Biochemist: The target is a bacterial YchJ-like middle NTF2-like domain-containing protein: MRSRYSAYALNKANYIIDTTHKESPHYLKNKSEWKKEILVFCKSTQFQNLEIIDESVPSKTATVTFIASLLQNGHDITFTEKSTFKKLGEKWLYVSGTKKDGIHFDL

The starting binder is a nanobody: QVQLVESGGGLVQAGDSLTLSCAASGRTPILFSMGWFRQHPGKEREFVASIRLISGATYYADSVKGRFTISRDDVKNMVYLQMNSLKPEDTAVYYCAASVLLNPILSESDVKYWGQGTQVTVSS

Predicted structure:
């Protein structure tokens, strides 16, 4: 999770695409449009903080619960997510997440 | 902040078509997805369709696939739901929804802003 957060903060759209599982609803076949979408978000958002509040790493599936503190043009868009990752080979790929707006330690 | 205003609802006959529109007012925060939910009388709100505003990727509930089409107008900041071959079962209050994150809208937990709703009634 930390590497994907850093990739967002550093405008590394290819890393986000390369670490997204094909079964994810986020996954788009049109990579040029997907990259454009990611870059608009990265460039319009201030990535202020990431707090990991829970992790579970069984053999082939992992969950990470985190709080992302974000600003967009002065608007607070902070959210909490419980993300699911699946292992493909030696790589962990993002699948999906349950989200709540704001800070939630009990997600 | 962002306000969502639906229009185009009304009373139609089974088999008819109807187009719903949603206008997003306000410039910030930036919206990355918009979509539609509906609420049947006495039931919970359910997902209908959504679109990712930059890529154009679309998502549909199984109950509306092939009959409903979601689209966008980048110039007017509008999202449309074209509803064809309407059935009495499509009768509901339809709500516009919007998200400020990159996730597609697929459930209520993905939504940051809701519209007020517009009634669609399909008579047999």
């Amino acid at each position: 999770m930390r590497s994907r957060y850093s990739a967002y903060a550093l405008n590394k759209a290819n890393y986000i695409i390369d670490t997204t599982h094909k079964e994810s609803p986020h996954y788009l076949k049109n990579k040029s449009e997907w990259k454009k979408e990611i870059l608009v978000f990265c460039k319009s958002t201030q990535f202020q903080n990431l707090e990991i509040i829970d992790e579970s790493v069984p053999s082939k599936t992992a969950t990470v619960t985190f709080i992302a503190s974000l600003l967009q043009n002065g608007h607070d868009i902070t959210f909490t997510e419980k993300s699911t990752f699946k292992k493909l080979g030696e790589k962990w790929l993002y699948v999906s997440g349950t989200k709540k707006d704001g800070i939630h330690f009990d997600l | 902040q962002v306000q969502l205003v639906e229009s185009g609802g009304g009373l139609v006959q089974a088999g008819d078509s109807l187009t719903l529109s949603c206008a997003a007012s306000g410039r910030t925060p930036i919206l990355f997805s918009m979509g539609w939910f509906r609420q049947h009388p006495g039931k919970e709100r359910e997902f209908v369709a959504s679109i990712r505003l930059i890529s154009g990727a679309t998502y549909y509930a199984d109950s509306v696939k092939g009959r409903f089409t979601i689209s966008r107008d980048d110039v007017k900041n509008m999202v449309y739901l074209q509803m064809n071959s309407l059935k009495p079962e499509d009768t509901a209050v339809y709500y516009c929804a919007a998200s400020v994150l990159l996730n597609p809208i697929l459930s209520e937990s993905d939504v940051k802003y809701w519209g007020q709703g517009t009634q669609v009634t399909v008579s047999s």

Where do they meet?

Structural biologist: Numbering sequentially along each chain, CDR1 lies against target V40, F41 and the stretch from Q72 to I77. CDR2 meets the target's P25 loop and the helix around E37. CDR3 reaches that loop and helix, plus target F79, K99 and D101. These structures, and all effects on binding, come from a prediction model and not from experiments.

Biochemist: What happens with binder substitutions P29L and S55N?

Structural biologist: P29 rests on target H75 and I77, while S55 touches target E33 and hydrogen-bonds to E37. The pair is predicted to be very harmful, so the starting sequence remains the working design. No reliable pose emerges to explain why.

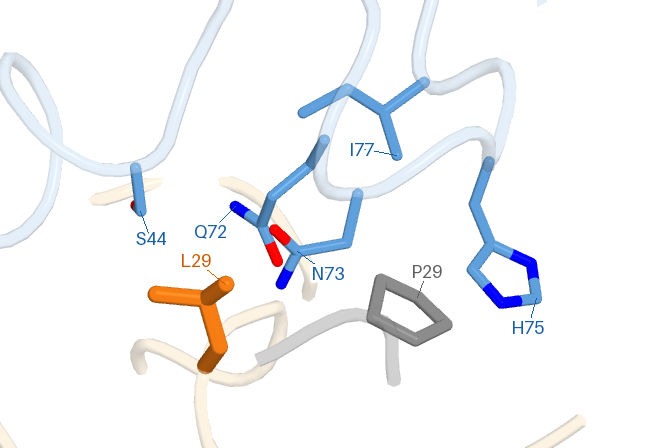
P29L is overlaid on the earlier pose near target H75 and I77, with the old side chain gray, the new orange and target residues blue. Dashes in these pictures mark polar contacts in a single prediction; the text counts only contacts that most of the models share.

Biochemist: And I54V with S109G?

Structural biologist: I54 lies against target K36, E37 and V40; S109, in CDR3, grazes target K99. The pair is predicted to be harmless but no improvement, and is not kept. The shorter valine loses V40, perhaps offset by a hydrogen bond from binder K112 to the target's D76 backbone.

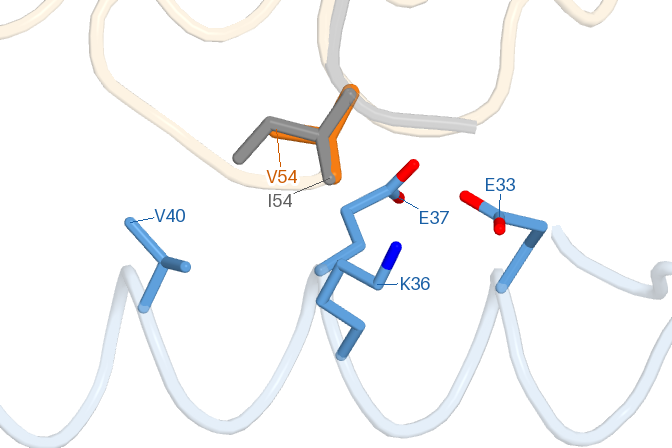
I54V is shown with target K36, E37 and V40.

Biochemist: What about F32R and L102V?

Structural biologist: F32 covers target V40 and F41, and L102 sits among target Y8, E37, I38 and F41. This design scores below the working design. Valine keeps those partners, but arginine trades its hydrophobic contacts for a hydrogen bond to target S44, plausibly a poor exchange.

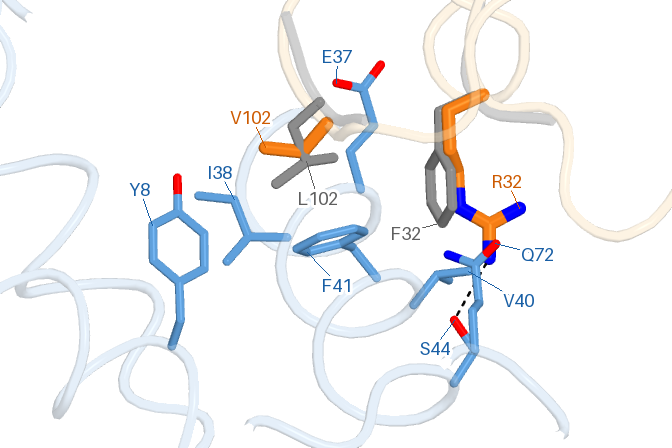
L102V and F32R appear beside target I38, V40, F41 and S44.

Biochemist: How do N103L and S109G fare?

Structural biologist: Both original CDR3 residues touch target K99, S109 only faintly. The calculation favors this pair, which enters the working design. Leucine stays on K99, and binder D110 gains a salt bridge to it, although a few contacts elsewhere disappear. Leucine may suit the lysine's hydrocarbon stem while glycine lets the loop adjust.

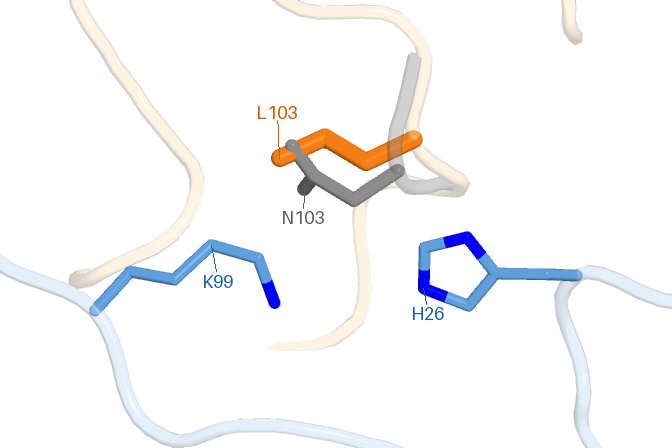
N103L is drawn with target H26 and K99.

Biochemist: What follows from S55N and Y59K?

Structural biologist: S55 contacts target E33 and E37; Y59 rests on target P25 and hydrogen-bonds to its backbone. The result is a poorer predicted binder. Both replacements only skim the target, so the loss of their hydrogen bonds probably matters.

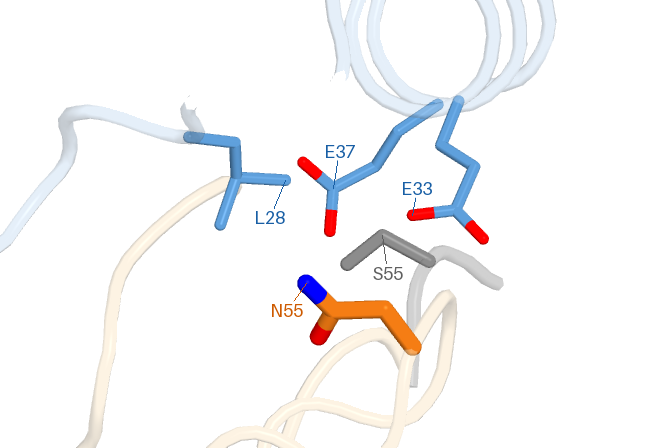
S55N appears with target L28, E33 and E37.

Biochemist: And S55E with P104R?

Structural biologist: S55 hydrogen-bonds to target E37, and P104 lies against target P25 and H26. The combination is strongly disfavored. Glutamate reaches target N30 and W34, and R104 makes a backbone hydrogen bond to H26, but binder T28, R52 and Y59 lose hydrogen bonds. Negative charge near target E33 and E37 may add to the cost.

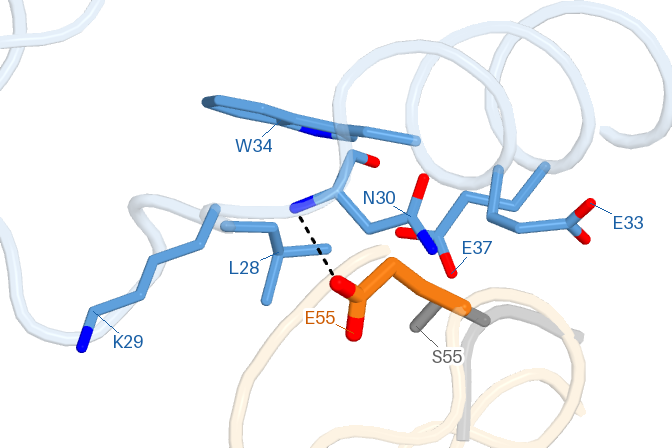
S55E is shown among target N30, E33, W34 and E37.

Biochemist: What do I54L and G109R do?

Structural biologist: I54 spans target K36, E37 and V40, while G109 brushes target K99 and K100. Together they are predicted to be damaging. Leucine loses K36, and arginine finds target T98. Altered branching may fit the helix less well, or CDR3 may miss glycine's flexibility.

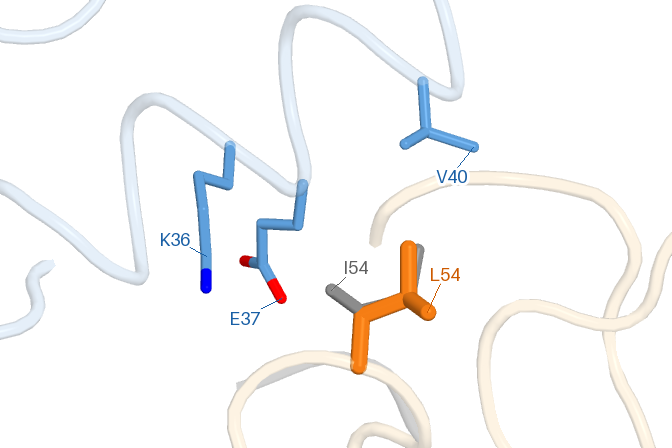
I54L appears beside target K36, E37 and V40.

Biochemist: What about I30R with L101W?

Structural biologist: I30 touches target Q72 and hydrogen-bonds to it through the binder's backbone; L101 contacts target F41 and F79. This pair is predicted to be advantageous and joins the working design. Arginine keeps the backbone bond and reaches target V40. Tryptophan spreads across target F79, K99 and D101 and hydrogen-bonds to the I77 backbone. Its broad ring and NH donor may help outweigh the loss of binder D110's salt bridge.

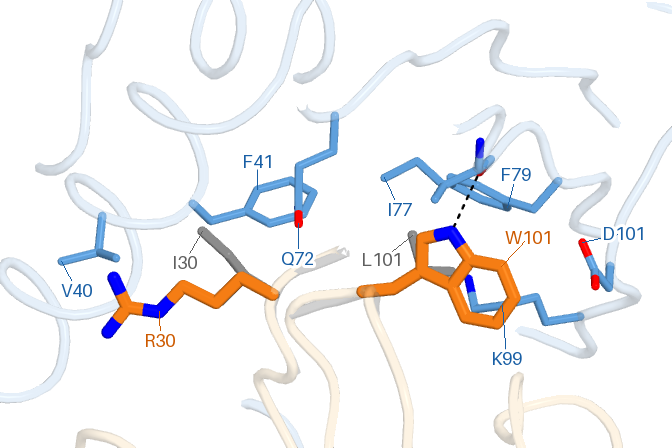
L101W and I30R are drawn with target V40, Q72, I77 and F79.

Biochemist: And F32H with A57I?

Structural biologist: F32 sits on target V40 and F41, while A57 hardly reaches target L28. The design scores far below the working design. Histidine retains both partners and isoleucine meets L28, but binder R52 loses its hydrogen bond to target H26. A polar ring may suit the hydrophobic patch poorly, or added bulk may disturb CDR2.

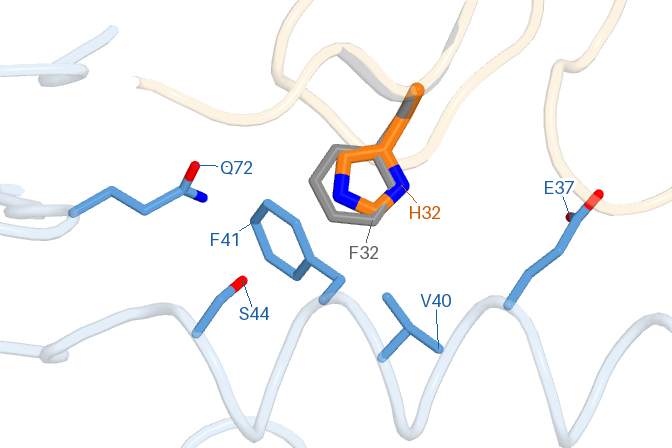
F32H is shown near target V40 and F41.

Biochemist: How about W101L and L106I?

Structural biologist: W101 contacts target I77, F79, K99 and D101; L106 touches target P25. The calculation disfavors the pair. Isoleucine keeps P25, while leucine returns to target F41 and F79 and binder D110's salt bridge reappears. Losing tryptophan's reach and hydrogen bond is the likelier cause, though L106I could contribute.

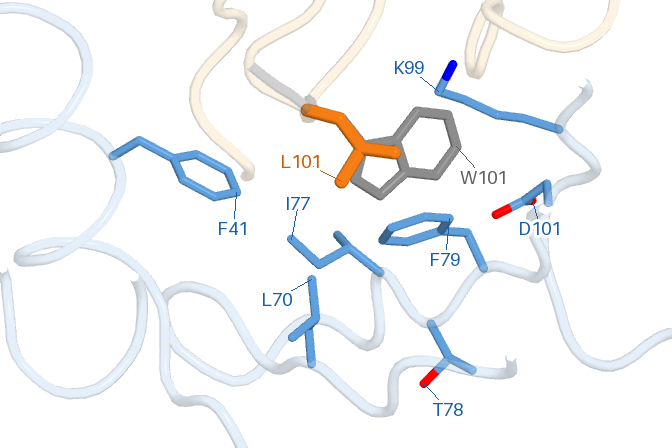
W101L appears with target F41, I77, F79 and K99.

Biochemist: What comes of Y59H and L102E?

Structural biologist: Y59 holds target P25, and L102 nestles against target E37, I38 and F41. These substitutions are predicted to be harmful. Histidine loses the bond to P25. Glutamate hydrogen-bonds to target Y8, but brings negative charge into a largely hydrophobic spot beside E37, where repulsion is likely.

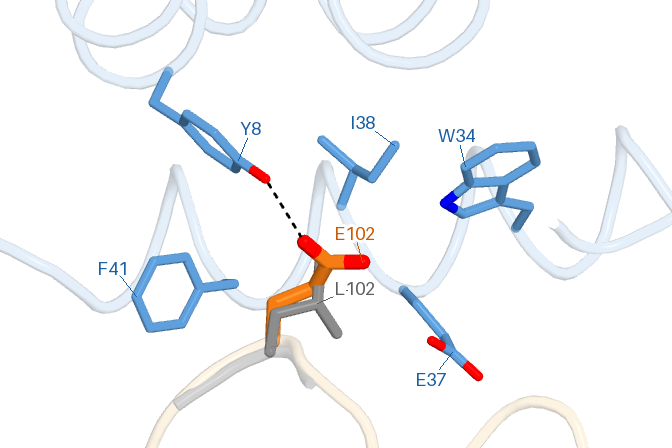
L102E is drawn among target Y8, E37, I38 and F41.

Biochemist: And I54M with P104Y?

Structural biologist: I54 meets target K36, E37 and V40, and P104 meets target P25 and H26. This is a poorer predicted binder. All those contacts persist, and Y104 adds target L28 and a backbone hydrogen bond to H26, so the contacts do not explain the result.

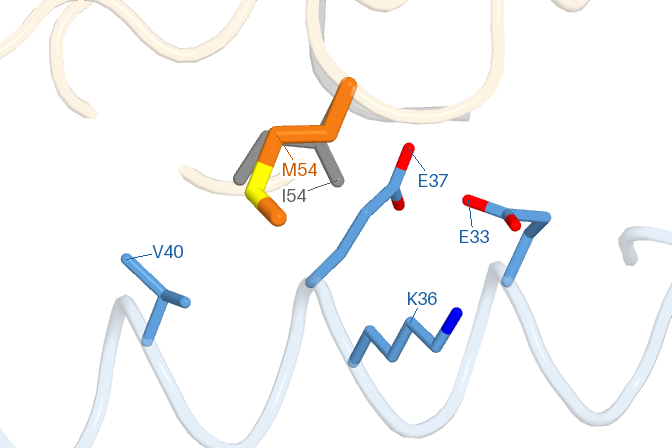
I54M is shown beside target K36, E37 and V40.

Biochemist: What happens with P29M and V100Y?

Structural biologist: P29 now fits against target Q72, H75 and I77, and V100 also touches I77. The calculation strongly disfavors this design. Methionine keeps only H75. Tyrosine adds a hydrogen bond to target D101, but binder W101 loses its own to I77. The larger side chains may unsettle the fit around that target loop.

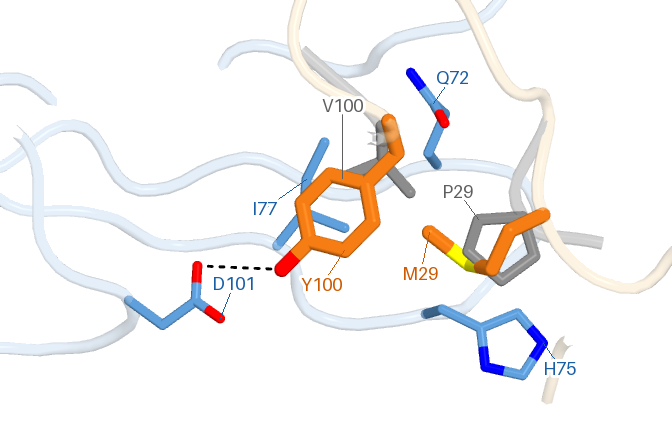
P29M and V100Y appear with target Q72, H75, I77 and D101.

Biochemist: How do R30G and K112E fare?

Structural biologist: R30 contacts target V40 and Q72, and K112 forms a salt bridge with target D101. The pair is predicted to be severely damaging, and no trustworthy pose results. Glutamate could repel D101 and glycine could loosen CDR1, but both ideas are conjecture.

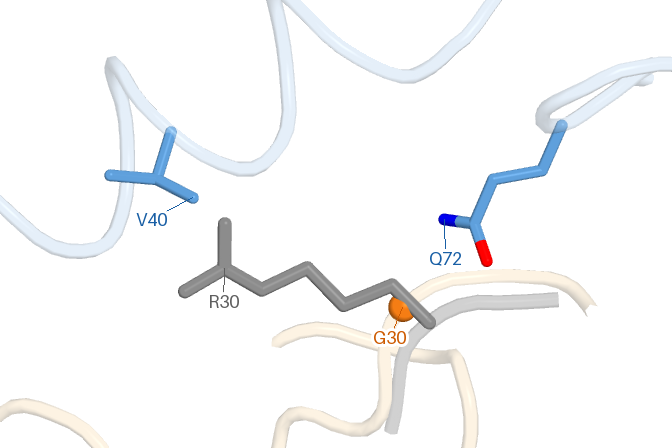
R30G is drawn with target V40 and Q72.

Biochemist: What about I54E and S55N?

Structural biologist: I54 rests on target K36, E37 and V40, and S55 hydrogen-bonds to E37. The design scores below the working design. Asparagine preserves the bond here, while glutamate loses K36 and lies against E37, probably an unwelcome meeting of like charges.

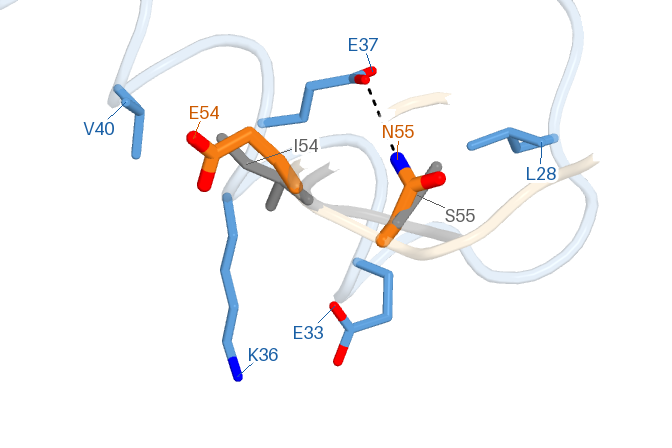
I54E and S55N are shown near target K36, E37 and V40.

Biochemist: And A57L with W101Y?

Structural biologist: A57 grazes target L28; W101 covers target F79, K99 and D101 and bonds to the I77 backbone. This is a much poorer predicted binder. Tyrosine keeps that bond and adds one to D101, and leucine settles on L28, so the contacts offer no clear explanation. Both designs enlarging A57 fall sharply, hinting at limited room.

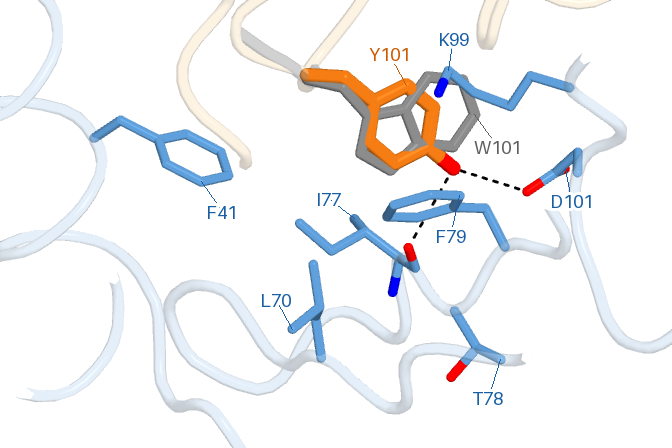
W101Y appears among target I77, F79, K99 and D101.

Biochemist: What do P29D and F32I do?

Structural biologist: P29 lies on target Q72, H75 and I77, and F32 on target V40 and F41. The pair is predicted to be very harmful. Aspartate makes no lasting contact, isoleucine only brushes F41, and binder T28 loses target N73 and H75. CDR1 seems to lose much of its grip without the two rings.

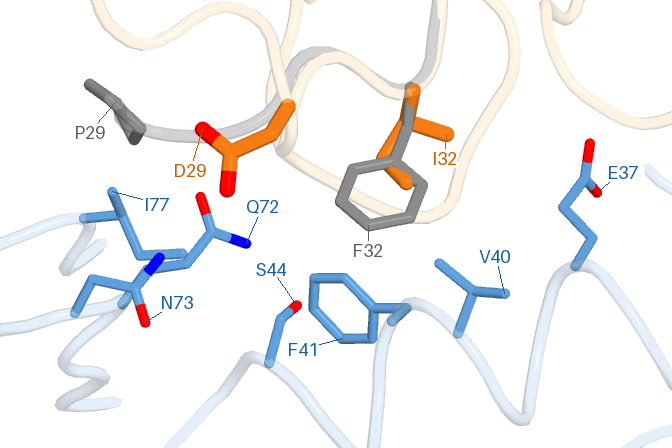
F32I and P29D are drawn with target V40, F41, Q72 and I77.

Biochemist: Which design is best overall?

Structural biologist: The one carrying I30R, L101W, N103L and S109G. It is a better predicted binder than the start, with moderate confidence in its modelled interface: QVQLVESGGGLVQAGDSLTLSCAASGRTPRLFSMGWFRQHPGKEREFVASIRLISGATYYADSVKGRFTISRDDVKNMVYLQMNSLKPEDTAVYYCAASVWLLPILSEGDVKYWGQGTQVTVSS

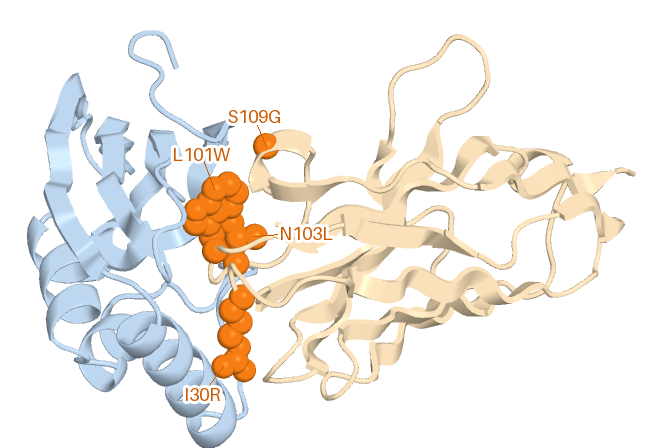
The whole complex shows the target in pale blue, the binder in pale orange and the substituted side chains as orange spheres.

Biochemist: So what does this target want from a binder?

Structural biologist: Substitutions come in pairs here, so individual preferences are inferred. The predictions favor hydrophobic side chains on the target helix: phenylalanine at binder position 32, isoleucine at 54 and leucine at 102. Around target I77 and F79, they favor compact binder P29 and V100 beside W101, a broad ring that also donates a hydrogen bond. Binder R30, L103 and G109 belong to favored pairs, without separate proof of their worth.

The favored polar contacts link binder R52 and S55 to target E37, binder Y59 to the target's P25 backbone, and binder K112 to target D101. The predictions also favor keeping binder A57 small and P104 as proline, and avoiding acidic residues near target E37 or D101 and polar replacements for binder F32. Extra contacts alone are a poor guide, since several designs gain them and still score lower.